Q: The target is a gammaproteobacterial anti-sigma factor of the Rsd/AlgQ family, and the binder is a 124-residue nanobody.

Target sequence: MSTQQVAADRRALSHRQIEKLVEDRTEMLSLYSRLASSRPLKGNPAAPAMLQTFCQLLVDYAADSHFRLYKYIDEKNERRRAVLQIAETIYPKILDSTDVILDFNDKYDCGEHCEITDSLEEDLSKLGVALANRIELEDKLINILINHPKP

Starting nanobody: EVQLVESGGGLVQPGGSLTLSCAASGRSIIFHVAAWYRQAPGKKRELVAGIGVTGRAKYMDSVKGRFTISRDNAKNSVYLQMNSLRAEDTAVYYCATQGGRITVSLNQEDYDLWGQGTLVTVSS

Predicted starting complex, target first:
């Protein structure tokens, strides 16, 4: 099998993986929006279950995007040195948002008996900023991995 | 190819200390979850400690407070500092990594790269 044939196979997998990432992101963001628009959250009998489900989607999204993006960096599917250097620069910054996600999950993945406080609304706002930043970086990384970025 | 090479095992008296090292070659592992497993004679392999991609560590109960897992991304390496060693810590210790995850997995089948192991013997 030629080197060009292997590269073509990896590009086909890339499109399918991007579609799956966007699907996971959309599902997670939909529930984020429902939580953010369901004010006040204190005293809402549906909020603890929604929050538990959201925490599961949130961590699943973060792990899935890590796996799909890791595949391109770790498997050396890209031979262009300049592209690999840029991807390695962007990816650690995506990991910074992962700490915010994990901190949120550690605090709010507590099931039906979780006491919802005023801190949740502020924490959702901070999470929203981190998610927006992460999505911007993910899209830059995806674009670099699919296309040859211009300096 | 990626290889994991453990070192630092040996014979030590109870109450002593050892530092295990796991050096990766052939690829960067800074984006990987890493773990130390151990297997004593006649026993199943068990998770000792793991470290996630952001540096969050997990330990089995019997080693908490005595063992510390760490990583040095500049050296492409993972370490296990073992203090206050006991006879029951005697085992072959294996380094393992997994890509595509962000937190430590309890399921050893999720780890896709393993070292050859280093023997630790705690005996007088």
């Amino acid at each position: 099998m030629s080197t060009q044939q292997v590269a073509a196979d990896r590009r086909a997998l890339s499109h399918r993986q991007i579609e799956k990432l966007v699907e996971d992101r959309t599902e997670m963001l939909s529930l984020y929006s429902r939580l953010a628009s369901s004010r006040p959250l204190k005293g809402n009998p549906a909020a603890p279950a929604m929050l538990q489900t959201f925490c599961q989607l949130l961590v699943d999204y973060a792990a899935d995007s890590h796996f799909r993006l890791y595949k391109y960096i770790d498997e050396k599917n890209e031979r262009r040195r300049a592209v690999l250097q840029i991807a390695e620069t962007i990816y650690p910054k995506i990991l910074d948002s992962t700490d915010v996600i994990l901190d949120f999950n550690d605090k709010y993945d507590c099931g039906e008996h979780c006491e919802i406080t005023d801190s949740l609304e502020e924490d959702l706002s901070k999470l929203g900023v981190a998610l927006a930043n992460r999505i911007e970086l993910e899209d830059k990384l995806i674009n670099i991995l699919i296309n040859h970025p211009k300096p | 190819e990626v290889q994991l090479v453990e070192s630092g095992g040996g014979l030590v008296q109870p109450g002593g200390s050892l530092t295990l090292s796991c050096a990766a070659s052939g690829r960067s592992i800074i984006f990987h979850v890493a773990a130390w497993y151990r297997q004593a004679p006649g026993k199943k392999r068990e998770l000792v400690a793991g470290i996630g991609v952001t540096g969050r560590a997990k330990y089995m109960d019997s080693v908490k407070g005595r063992f510390t897992i760490s990583r040095d991304n500049a050296k492409n390496s993972v370490y296990l500092q073992m203090n206050s060693l006991r006879a029951e810590d005697t085992a072959v210790y294996y380094c393992a990594t997994q890509g595509g995850r962000i937190t430590v997995s309890l399921n050893q089948e999720d780890y896709d790269l393993w070292g050859q192991g280093t023997l630790v013997t705690v005996s007088s």

How does this design sit on the target?

A: The structures and binding effects here are all computed estimates, not measurements. Numbering runs sequentially along each chain, not by an antibody scheme.

The nanobody lies against a helical surface. In CDR1, Phe31 rests on target His66 and Tyr91, with a backbone hydrogen bond to His66, while His32 hydrogen-bonds to target Tyr70 and Asp74. In CDR2, Thr54 hydrogen-bonds to target Asp99, and Arg56 forms salt bridges with target Asp99, Asp103 and Asp106. In CDR3, Ile102 lies against target Ala62, Ala63 and His66, and Thr103 against target Leu102. This design is the first baseline, the best so far, on which a candidate is built and against which it is judged.

Q: True or false: p.Ser28Asp+p.Phe31Asn is expected to outperform the baseline.

A: False, it is expected to do far worse, so the baseline stays. Binder Ser28 only grazes target Asp74, whereas Phe31 sits against the target's His66 and Tyr91 rings. The candidate cannot be placed reliably. Losing an aromatic ring and bringing an acid near Asp74 could both hurt, but their effects cannot be separated.

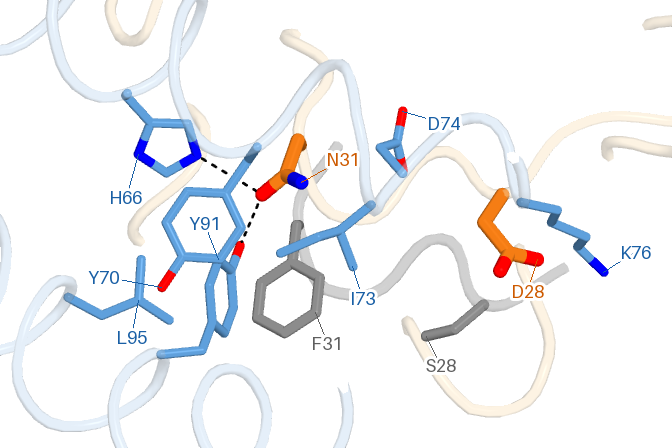
Binder p.Ser28Asp+p.Phe31Asn, with old side chains in gray, new ones in orange, and target residues including His66, Asp74 and Tyr91 in blue. Throughout, dashed lines are the polar contacts of just the one model drawn; the description keeps to bonds found in a majority of the models.

Q: How does p.Phe31Tyr alter the predicted interaction?

A: It greatly enhances it, and this becomes the baseline. Binder Tyr31 keeps the backbone bond to target His66 and the contact with Tyr91, but now leans on Tyr70 and Ile73 instead of His66. Binder Thr54 also gains contact with target Leu95. A ring with a polar tip plausibly suits this aromatic patch bordered by acids.

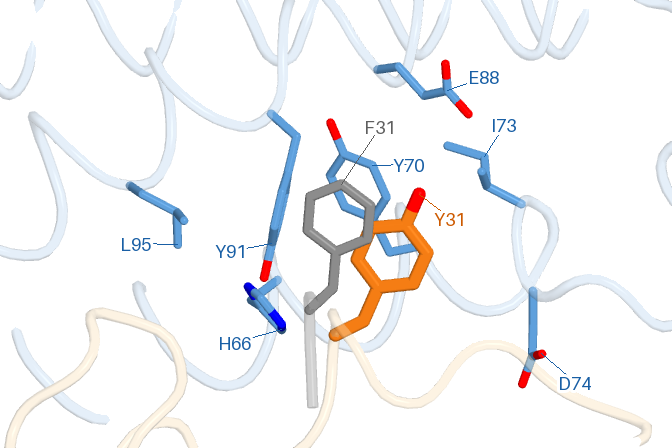
Binder p.Phe31Tyr with target His66, Tyr70, Ile73 and Tyr91.

Q: Is p.Ile30Gly predicted to strengthen or weaken binding?

A: It is predicted to strengthen it, and is carried forward. This CDR1 position makes a backbone hydrogen bond to target Tyr91 with either residue. Nearby, binder Ser28 gains a hydrogen bond to target Asp74, while binder Arg27 stops resting against that acid. Glycine's flexibility may let the loop settle more comfortably.

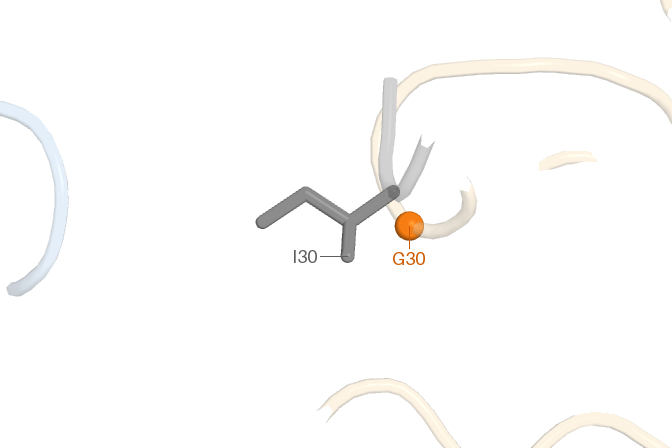
Binder p.Ile30Gly, with no target residue close enough to be drawn.

Q: Is p.Tyr31Phe predicted to bind more strongly?

A: No, predicted binding is weaker, so Tyr31 stays. Either ring lies against target Tyr70, Asp74 and Tyr91, and the backbone bond to His66 persists. The hydroxyl seems to matter, though the contacts do not show why.

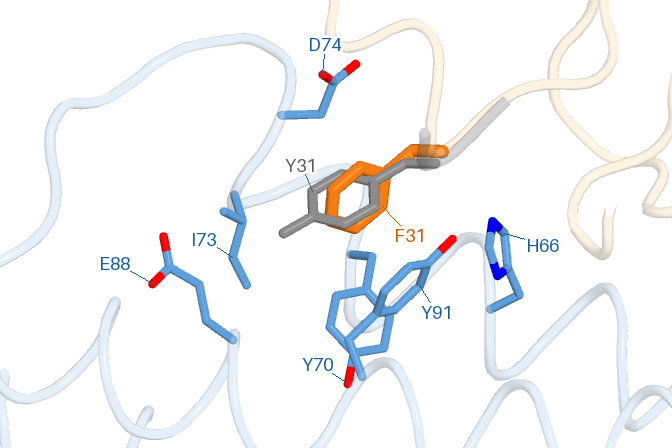
Binder p.Tyr31Phe with target His66, Tyr70, Asp74 and Tyr91.

Q: True or false: p.Arg27Phe would beat the baseline in modelled binding.

A: False, it is modelled to underperform, and Arg27 is kept. Both side chains at this CDR1 position merely brush target Asp74, and binder His32 even picks up a hydrogen bond to that acid which the current baseline lacks. The contacts leave the decline unexplained.

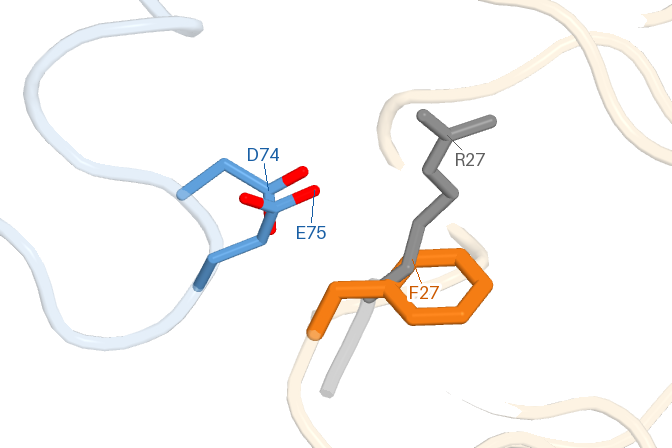
Binder p.Arg27Phe with target Asp74 and Glu75.

Q: What does p.Ile102Trp do to the interaction?

A: The predicted interaction is sharply diminished, and the baseline holds. Binder Ile102, in CDR3, fits against target Ala62, Ala63 and His66, where the small alanines let a branched hydrocarbon approach the helix closely. The tryptophan candidate has no dependable docking arrangement, perhaps because its double ring is too bulky.

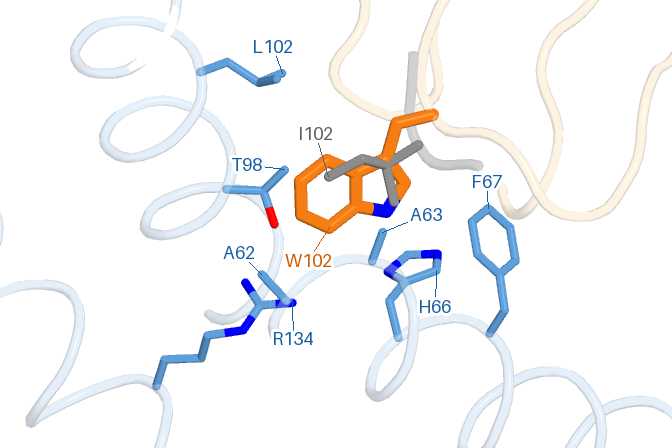
Binder p.Ile102Trp with target Ala62, Ala63, His66 and Phe67.

Q: Should p.Tyr31Lys+p.Thr103Ile strengthen or weaken binding?

A: It is predicted to weaken it, so neither mutation is kept. Binder Lys31 retains the backbone bond to target His66 and lies along Tyr70 and Tyr91, trading contact with Asp74 for a salt bridge to Glu88. In CDR3, Ile103 touches target Leu102 just as threonine does. The salt bridge may not repay the loss of the ring, but either mutation could be responsible.

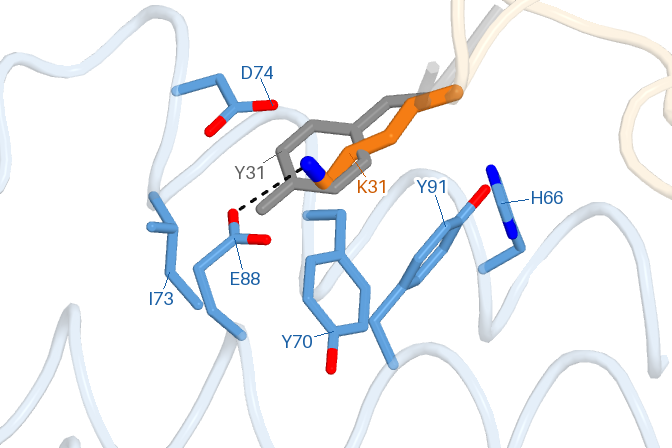
Binder p.Tyr31Lys with target His66, Tyr70, Glu88 and Tyr91.

Q: Is p.Ile102His expected to bind more tightly?

A: No, it is expected to bind far more weakly, and Ile102 remains. Histidine keeps the contacts with target Ala62, Ala63 and His66 and also reaches Phe67, Thr98 and Leu102. Meanwhile, binder Val53 in CDR2 loses its hold on target His66 and Leu95. A polar ring may be poorly suited to this largely nonpolar spot and may disturb the neighbouring loop. Touching more residues need not mean fitting better.

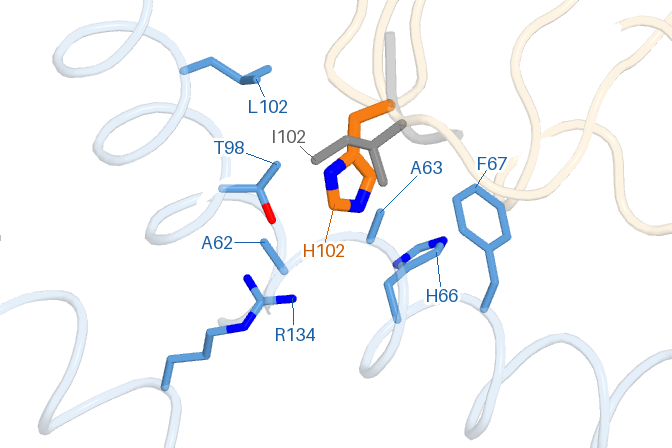
Binder p.Ile102His with target Ala62, Ala63, His66, Phe67, Thr98 and Leu102.

Q: True or false: p.Ile102Tyr is predicted to outperform the baseline.

A: False, it is predicted to fall far short, leaving the baseline unchanged. No trustworthy placement emerges to compare with isoleucine's fit on target Ala62, Ala63 and His66. Tryptophan, histidine and tyrosine all fare badly, which suggests that the site prefers a compact aliphatic side chain to a ring.

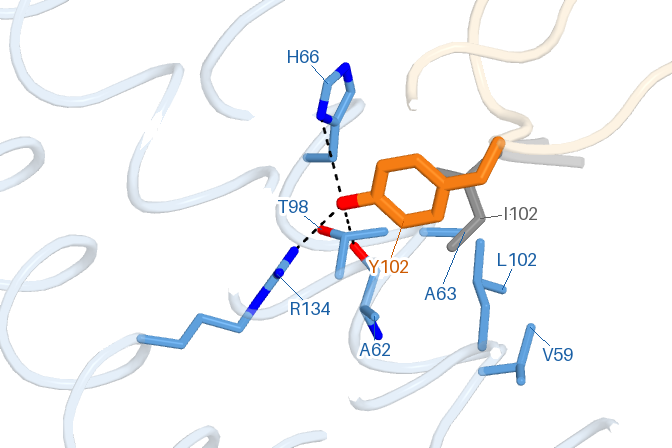
Binder p.Ile102Tyr with target Val59, Ala62, Ala63 and His66.

Q: How does p.Thr54Gln change the interaction?

A: The computed interaction is greatly diminished, so Thr54 stays. This CDR2 threonine nestles against target Leu95, Thr98 and Asp99 and hydrogen-bonds to Asp99. With glutamine, the binder's position is uncertain. Glutamine can form hydrogen bonds too, but may be too long for such a close approach.

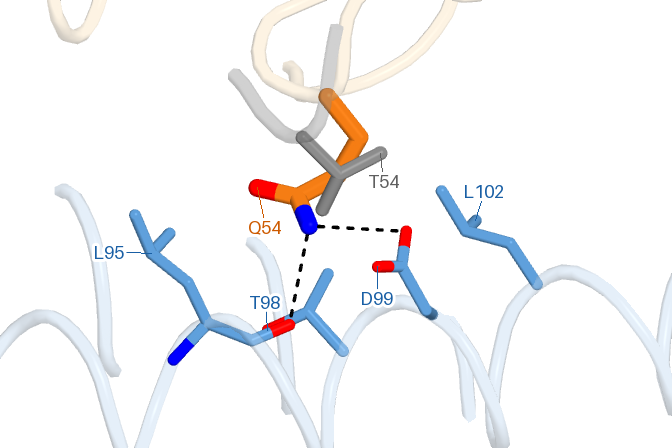
Binder p.Thr54Gln with target Leu95, Thr98, Asp99 and Leu102.

Q: Does predicted binding rise or fall with p.Ser28Ile+p.Arg56Tyr?

A: It falls steeply, and both mutations are dropped. In the baseline, binder Ser28 hydrogen-bonds to target Asp74. Binder Arg56 pairs with target Asp99, Asp103 and Asp106, bonds to the Asp99 backbone and lies on Leu102. The candidate yields no reliable complex. Isoleucine lacks serine's hydroxyl and tyrosine lacks the charge that complements the acidic patch, so either loss could contribute.

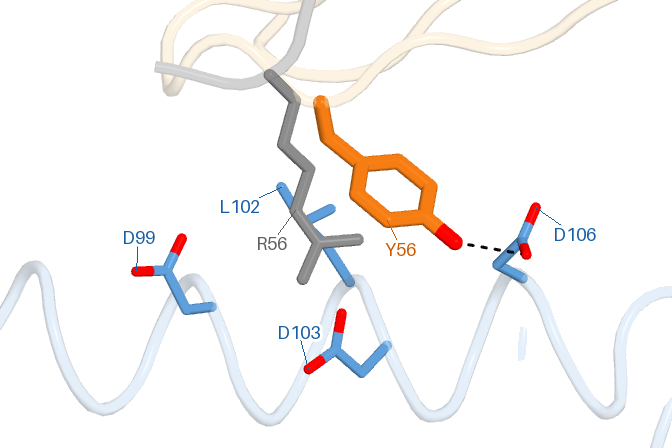
Binder p.Arg56Tyr with target Asp99, Leu102, Asp103 and Asp106.

Q: Is p.Thr54Val predicted to bind more strongly?

A: No, it is predicted to bind far more weakly, and the baseline stands. Valine has nearly threonine's shape, with a methyl in place of the hydroxyl. Its contacts cannot be established with confidence, but the comparison suggests that the hydrogen bond to target Asp99 matters and shape alone is insufficient.

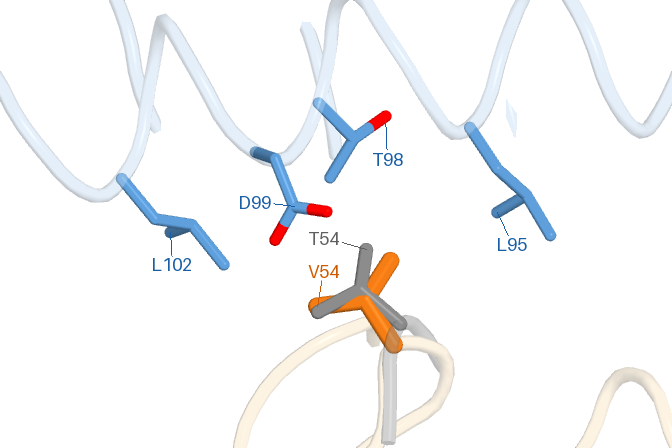
Binder p.Thr54Val with target Leu95, Thr98, Asp99 and Leu102.

Q: True or false: p.Gln98Ser+p.Arg101Lys is expected to bind better than the baseline.

A: True, it is expected to bind better, and both mutations join the baseline. These CDR3 residues sit at the edge of the interface. Binder position 98 skims target Phe67 before and after, while position 101 goes from lightly touching target Ala63 and Phe67 to Phe67 alone. Binder Arg27 also comes near target Lys71, a normally unfavorable meeting of positive charges. None of this accounts for the gain, and neither mutation can be credited alone.

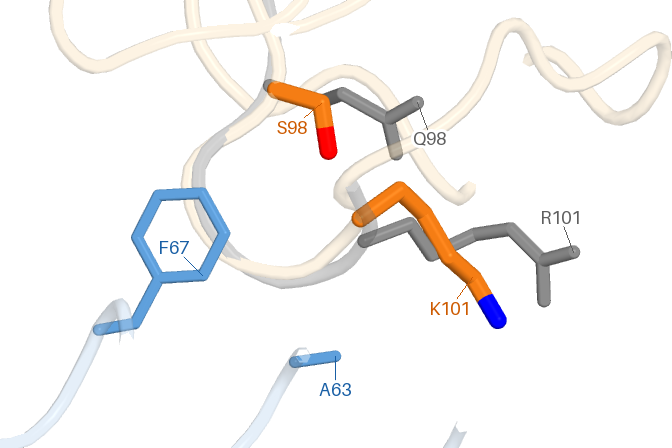
Binder p.Gln98Ser+p.Arg101Lys with target Ala63 and Phe67.

Q: On this baseline, how does p.Tyr31Phe affect the interaction?

A: The modelled interaction is diminished, so Tyr31 is retained. Phenylalanine keeps the backbone bond to target His66 and the contacts with Tyr70 and Tyr91, but loses Asp74. Binder Ser28 also loses a hydrogen bond to target Asp74, and binder Val53 its contact with target Leu95, although binder Arg27 is no longer close to target Lys71. Tyrosine beats phenylalanine in every comparison here, possibly because its hydroxyl helps seat the loop.

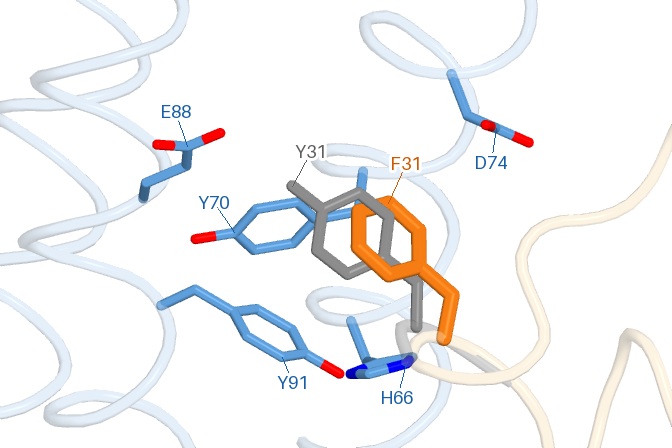
Binder p.Tyr31Phe with target His66, Tyr70, Asp74, Glu88 and Tyr91.

Q: Is p.Thr54Gly predicted to strengthen or weaken binding?

A: It is predicted to weaken it greatly, and is not kept. Glycine has no side chain to meet target Leu95, Thr98 and Asp99, and no convincing bound arrangement appears. Together with glutamine and valine, it points to a need for both threonine's small size and its hydroxyl.

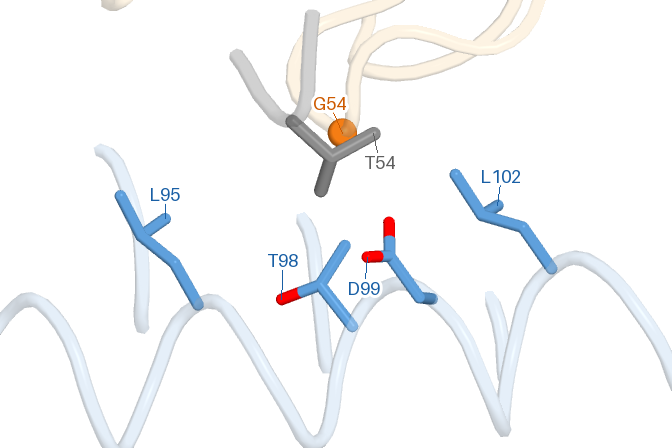
Binder p.Thr54Gly with target Leu95, Thr98, Asp99 and Leu102.

Q: Is p.His32Tyr expected to bind more strongly?

A: Yes, predicted binding is stronger, making this the baseline. Going in, binder His32 in CDR1 rests only on target Phe67. Tyrosine keeps that contact, extends to target Lys71 and Asp74, and hydrogen-bonds to Asp74. Its longer reach probably lets it span the aromatic and charged parts of this helix.

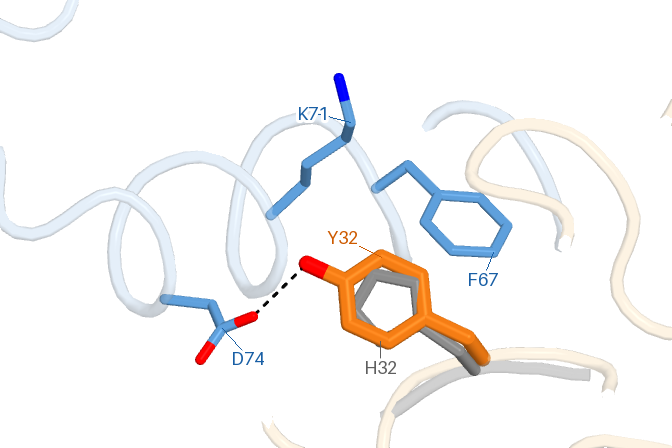
Binder p.His32Tyr with target Phe67, Lys71 and Asp74.

Q: Which design ranks best overall?

A: The one carrying p.Ile30Gly+p.Phe31Tyr+p.His32Tyr+p.Gln98Ser+p.Arg101Lys. Its predicted binding is far better than the start's, and its interface is modelled with confidence.

Its sequence: EVQLVESGGGLVQPGGSLTLSCAASGRSIGYYVAAWYRQAPGKKRELVAGIGVTGRAKYMDSVKGRFTISRDNAKNSVYLQMNSLRAEDTAVYYCATSGGKITVSLNQEDYDLWGQGTLVTVSS

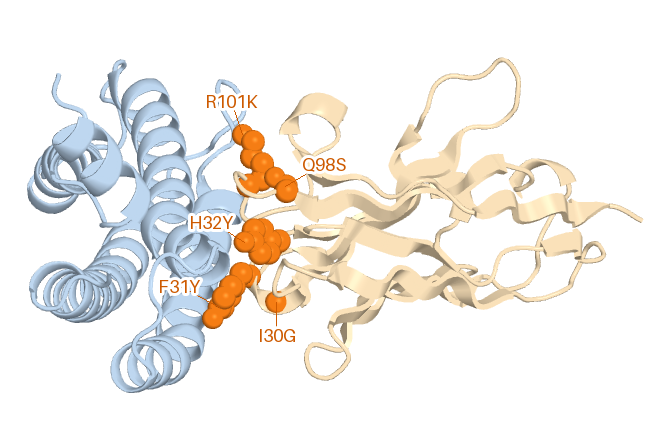
The whole final complex, with the target in pale blue, the binder in pale orange, and side chains that differ from the start as orange spheres.

Q: What does this target want from a binder?

A: In CDR1, the predictions favor tyrosine at 31 against target Tyr70 and Tyr91, tyrosine at 32 reaching from target Phe67 to Asp74, and glycine at 30. In CDR2, they favor a small hydrogen-bonding threonine at 54 beside target Asp99. In CDR3, they favor a compact, nonpolar isoleucine at 102 against target Ala62, Ala63 and His66, with binder Ser98 and Lys101 together at the rim. The best design also keeps binder Arg56 facing the target's aspartate cluster and binder Ser28 bonded to target Asp74, though these two are only ever changed together.

The predictions argue against rings at binder position 102, a longer, nonpolar or missing side chain at 54, phenylalanine at 27, and giving up the tyrosine hydroxyl at 31.